The target is the bacterial small ribosomal subunit protein bS16.

Target sequence: MVRIRLRRVGKKGQPTYRIVVVDSRNPRDGAYLDTVGFYNPRTDPPFIQVDGEKAKAWLQRGAQPSPAVAHILRKLGIGETGNRHEGPH

Starting binder sequence: SEERREALLESIEFLVVVMFLLQIGSPYQDIVNALNEVLKFAKLVGDKKMIKFTYYLFGLVAKLMGKFSEDVKKEIMKQYTEHIDYAQELIDQ

Predicted complex (target, then binder):
Amino acid sequence: MVRIRLRRVGKKGQPTYRIVVVDSRNPRDGAYLDTVGFYNPRTDPPFIQVDGEKAKAWLQRGAQPSPAVAHILRKLGIGETGNRHEGPH
Amino acid sequence: SEERREALLESIEFLVVVMFLLQIGSPYQDIVNALNEVLKFAKLVGDKKMIKFTYYLFGLVAKLMGKFSEDVKKEIMKQYTEHIDYAQELIDQ
Repeated sequence: MVRIRLRRVGKKGQPTYRIVVVDSRNPRDGAYLDTVGFYNPRTDPPFIQVDGEKAKAWLQRGAQPSPAVAHILRKLGIGETGNRHEGPH
Repeated sequence: SEERREALLESIEFLVVVMFLLQIGSPYQDIVNALNEVLKFAKLVGDKKMIKFTYYLFGLVAKLMGKFSEDVKKEIMKQYTEHIDYAQELIDQ
């Protein structure tokens, strides 16, 4: 099963995250298939970037986002509705 | 246990959601809903310190709804950081 999860890339004291695509069939390999985004809440202004086309392609291929990732993607307008990449309103 | 590890990971991911929603200016209710998810998984873990971190965050978010201040923002970033680092230490045990 292909999943979309948050992967910490920041050191202790700096919790920053990548949004990554992983294959849960071989979790022991630790490898991820792709990177679809990055979030650093510690910059001013905060840095959030998600490749909407790449994320949509993985979702179309059946990748299953965690509930938290699904929430982030929905707020960014990326997901089941597939409408705009400029966020929901 | 594997269940405990998954609950820790879910709590961490929803903490990221809380910070994300705060920083994009989401409605208060969305932030509270994400904090409720953090609390749910903290209770599943059963760690009293994680639960206390979460309640303190609820209080800080409520202060933002009253009057905005840079001190409250800095404290939220501090609590977000300490909370996630502590949860990661629990995973690494």

All structures and binding outcomes here are computed predictions, not measurements.

What happens with E13->V/F20->V, both in the binder's first helix? The variant is a far poorer predicted binder, and cannot be reliably placed on the target. In the parent sequence, E13 forms a salt bridge with target R5 and hydrogen bonds with S66 and the L6 backbone, while F20 lies against target Y39, I48, I72, K75 and L76. Valine has neither the charge nor the bulk, though the two losses cannot be separated here.

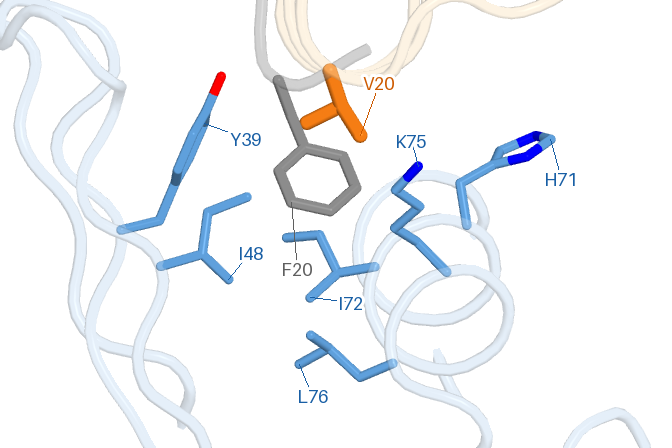
F20->V beside target Y39, I48, I72, K75 and L76, with the old side chain gray, the new one orange and target residues blue. The close-ups each come from a single predicted structure, whose polar contacts are dashed; a bond that most other predictions lack is treated as absent in the text.

How does E89->D, in the fourth helix, fare? Predicted binding is essentially unchanged. Both acids form a salt bridge with target K12, so side-chain length seems to matter little. The parent sequence stays.

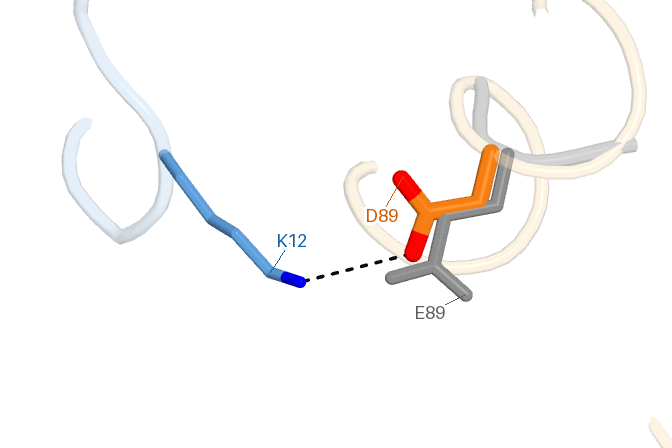
E89->D beside target K12.

What about E13->Q/M77->Q, in the first and fourth helices? The pair is predicted to impair binding. Neutral Q13 keeps the hydrogen bond to target S66 but loses R5 and L6, and binder E6 also loses its salt bridge to R5. Q77 trades packing against target P41 and R42 for a hydrogen bond to the P41 backbone. Either mutation could be responsible.

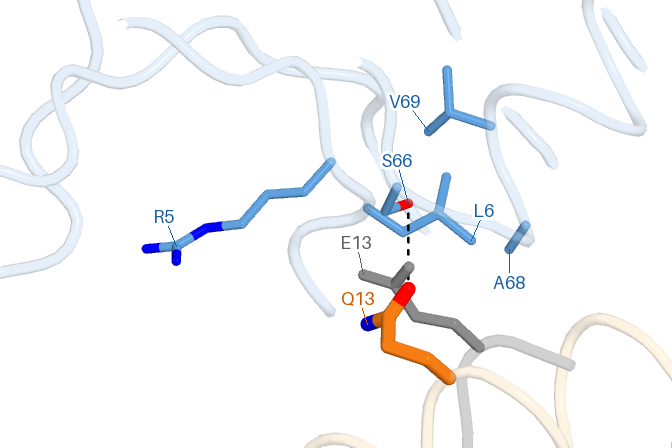
E13->Q with target R5, L6, S66, A68 and V69.

What does D85->N do in the fourth helix? The calculation disfavors it. D85 forms a salt bridge with target R8, rests against K12 and hydrogen bonds to the G13 backbone. N85 manages only a hydrogen bond to R8, and binder E89 loses its bridge to K12. Since the two side chains are similar in shape, the charge is probably what counts.

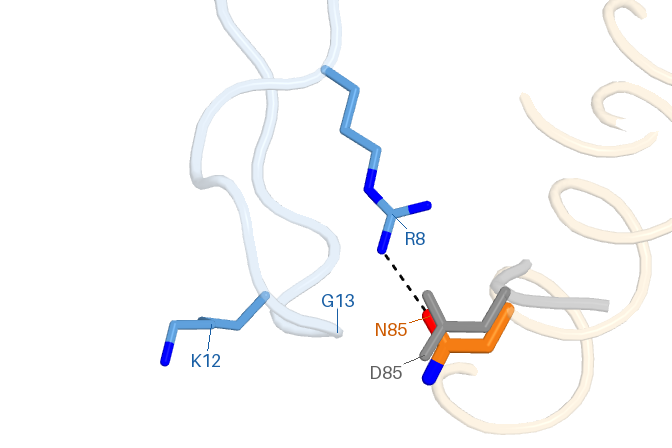
D85->N with target R8, K12 and G13.

How does the first helix respond to Q23->V? The mutation is predicted to destabilize the complex. Q23 hydrogen bonds to target Y39 and the P41 backbone, and lies against P41 and P46. Short, nonpolar valine keeps only P46, and binder M19 and F20 lose contacts around Y39 too. The amide appears to hold this end of the helix in place.

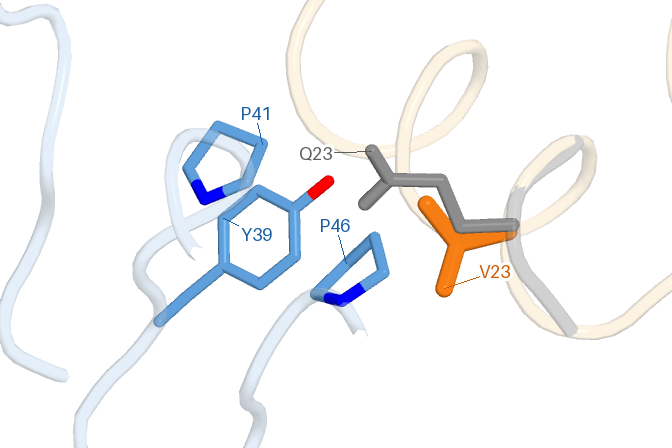
Q23->V with target Y39, P41 and P46.

What follows from Q23->M/D85->A? Predicted binding is severely impaired, and the binder's position becomes uncertain. Methionine has glutamine's length but not its amide for target Y39 and P41, and alanine offers no charge to target R8. Both losses may contribute.

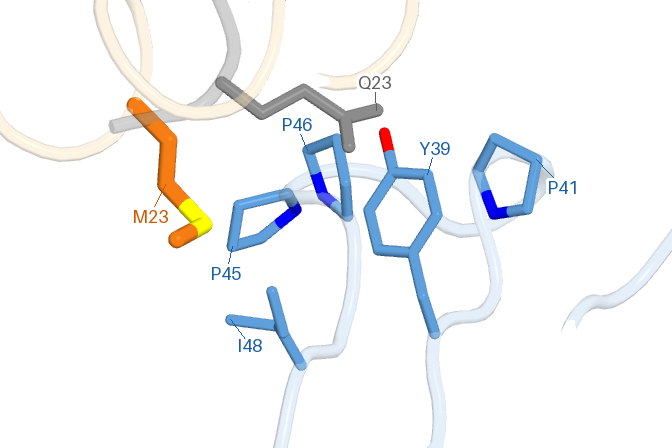
Q23->M with target Y39, P41, P45, P46 and I48.

And S26->V, in the loop after the first helix? This variant is strongly disfavored by the calculation, which finds no dependable arrangement of the complex. S26 only grazes target K75, so its contacts do not explain the result. A branched side chain may suit the loop's shape poorly.

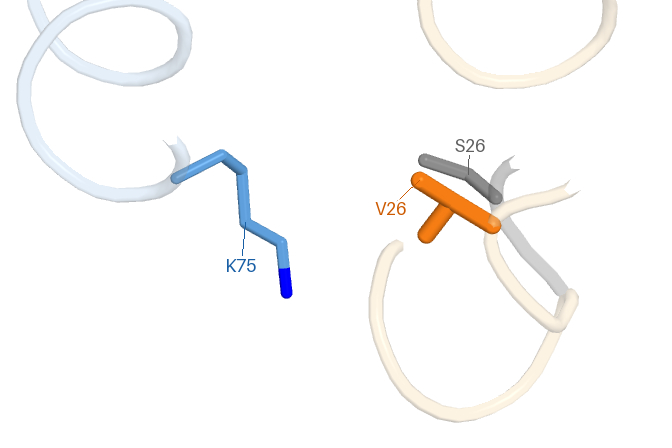
S26->V near target K75.

What is the effect of R5->D, near the binder's N-terminus? It is predicted to improve binding. The binder's arginine has no lasting contact with the target, whereas D5 lies against target R28 and forms a salt bridge with it. Swapping a positive charge for a negative one plausibly suits this basic surface. The variant becomes the parent sequence.

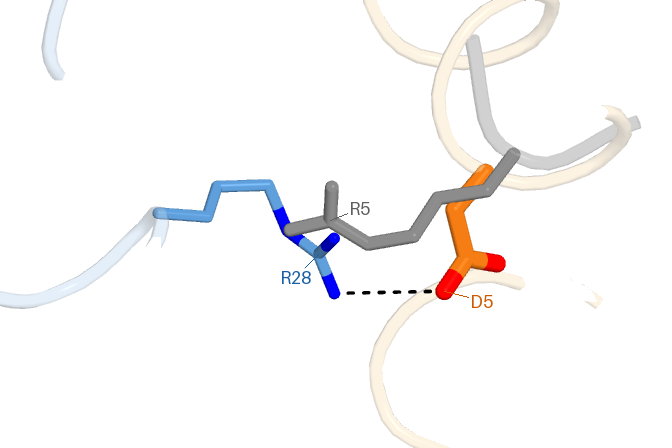
Binder R5->D beside target R28.

How does L9->P/Q23->M, both in the first helix, compare? It is predicted to destabilize the complex greatly. L9 rests on target R28, but P9 merely brushes target R5, and M23 retains only P46. Binder D5 and E6 lose their salt bridges, I12 leaves target Y17, and binder R4 approaches the like-charged target R8. Proline may distort the helix, though its share of the effect is not isolated.

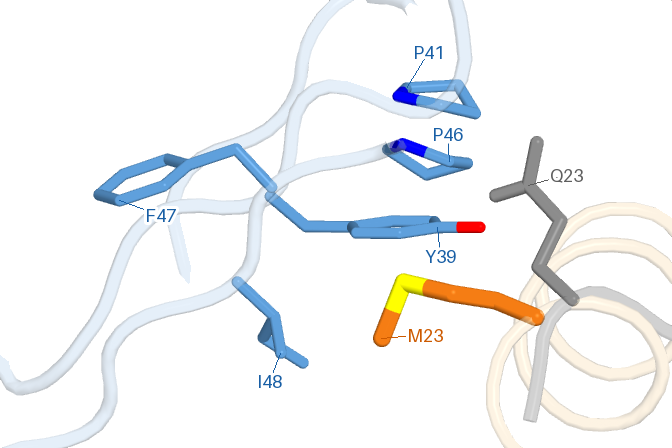
Q23->M with target Y39, P41, P46, F47 and I48.

What does F20->V do alone? The variant is a poorer predicted binder. V20 keeps the backbone hydrogen bond to target Y39 and still touches Y39 and I48, but no longer reaches I72, K75 or L76. This largely hydrophobic pocket seems to need a large side chain.

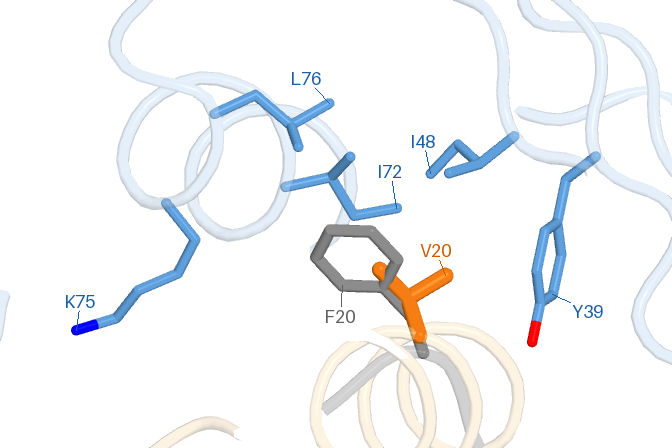
F20->V with target Y39, I48, I72, K75 and L76.

What comes of V16->Y/S26->Q, in the first helix and the following loop? The calculation disfavors the pair heavily. V16 sits among target L6, Y17 and Y39; tyrosine keeps the first two and exchanges Y39 for A68. Binder D5 and E6 lose their salt bridges and I12 loses Y17, suggesting that the ring displaces the helix. Q26, like serine, hardly meets target K75, but it may share the blame.

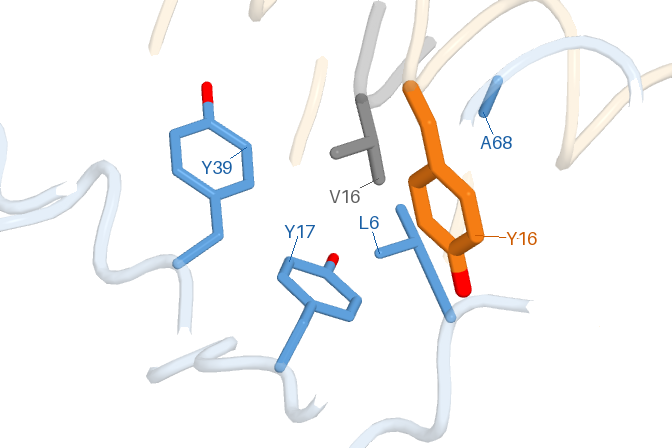
V16->Y with target L6, Y17, Y39 and A68.

How does D85->L fare? It is predicted to impair binding sharply. Leucine touches only target G13, giving up the salt bridge to R8, while binder E89 loses K12 and Y80 loses P15. New polar contacts to target R28 and R42 do not compensate. As with asparagine, the missing charge is the likely cause, and leucine's side chain cannot hydrogen bond either.

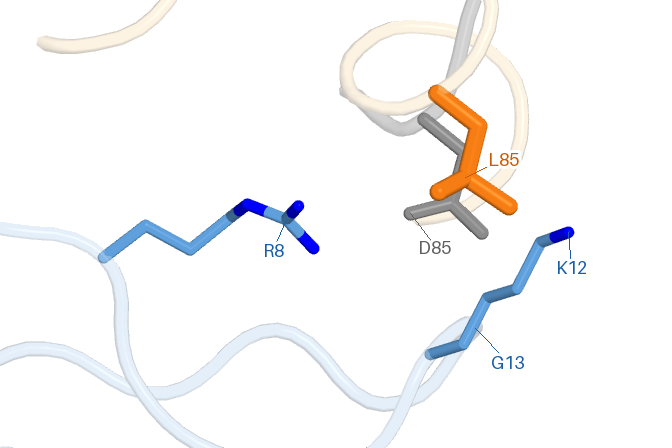
D85->L with target R8, K12 and G13.

What about P27->R, in the loop after the first helix? The complex is predicted to be destabilized. Proline lightly touches target K75, while arginine finds no stable partner, and nearby binder L21 loses target H71. These small shifts explain little; a looser loop or a positive charge near K75 may be the cost.

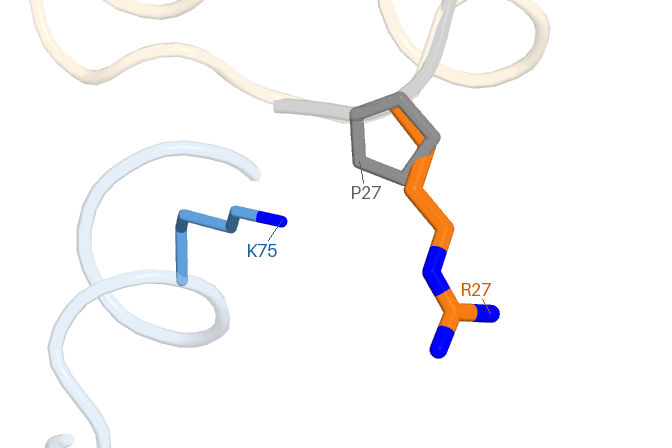
P27->R near target K75.

What happens with L21->D/Y80->W, in the first and fourth helices? The pair is favored by the calculation. L21 lies against target H71 and K75; D21 gives up K75 but adds a hydrogen bond to H71. W80 covers target P15 and P41 as tyrosine does, without the hydrogen bond to the P15 backbone. Binder S26 and T81 gain hydrogen bonds to target K75 and R42, while M19 loses one to Y39. An acid near a basic patch and a broader ring over prolines are both plausible gains, but neither is tested alone. Both enter the parent sequence.

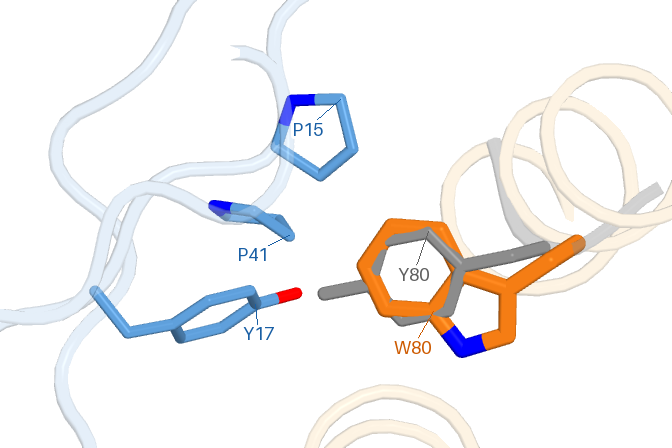
Y80->W with target P15, Y17 and P41.

What does S69->D, in the loop before the fourth helix, do? The variant is a better predicted binder and becomes the parent sequence. Neither residue has a persistent contact with the target, so the reason is unclear. Long-range attraction to the basic target or a steadier loop might account for it.

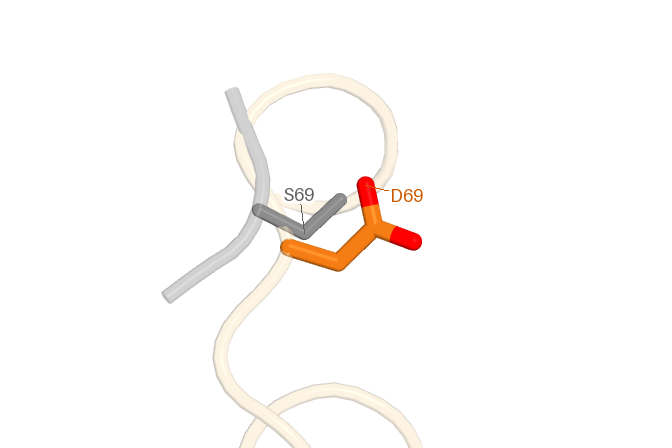
S69->D, with no target residue close enough to be drawn.

How does D5->E, in the first helix, compare? It makes no appreciable difference to predicted binding. In this parent sequence D5 only skims target R28, while the longer E5 forms a salt bridge with it. That the bridge adds nothing evident suggests overall charge matters more here than a particular pairing. D5 stays.

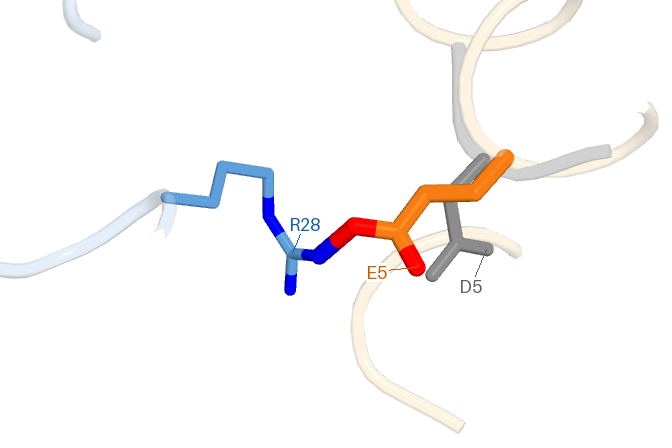
D5->E beside target R28.

The best design carries R5->D/L21->D/S69->D/Y80->W and is a far better predicted binder than the starting one, with a confidently modelled interface.

Final binder sequence: SEERDEALLESIEFLVVVMFDLQIGSPYQDIVNALNEVLKFAKLVGDKKMIKFTYYLFGLVAKLMGKFDEDVKKEIMKQWTEHIDYAQELIDQ

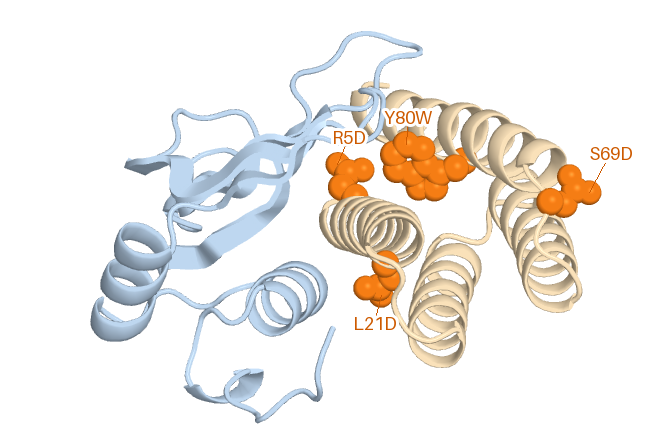
The final complex, with the target pale blue, the binder pale orange and side chains that differ from the start as orange spheres.

The predictions favor a binder whose first and fourth helices present a hydrophobic core edged with acids. The first helix carries a large ring at position 20 for the pocket of target Y39, I48, I72, K75 and L76, and a glutamine at 23 to hydrogen bond with Y39 and P41. Compact V16 against target L6 and Y17, and E13 against R5 and S66, also look worth keeping, although they are only changed in pairs. The fourth helix needs an acid at 85 for target R8, accepts either acid at 89 for K12, and lays an aromatic ring at 80 over P15 and P41. Acids at binder positions 5 and 69 are favored too, as is D21 together with W80. The changes to avoid are neutralizing D85, shrinking F20, removing the amide of Q23, placing valine at 26 or arginine at 27, and probably putting proline into the first helix.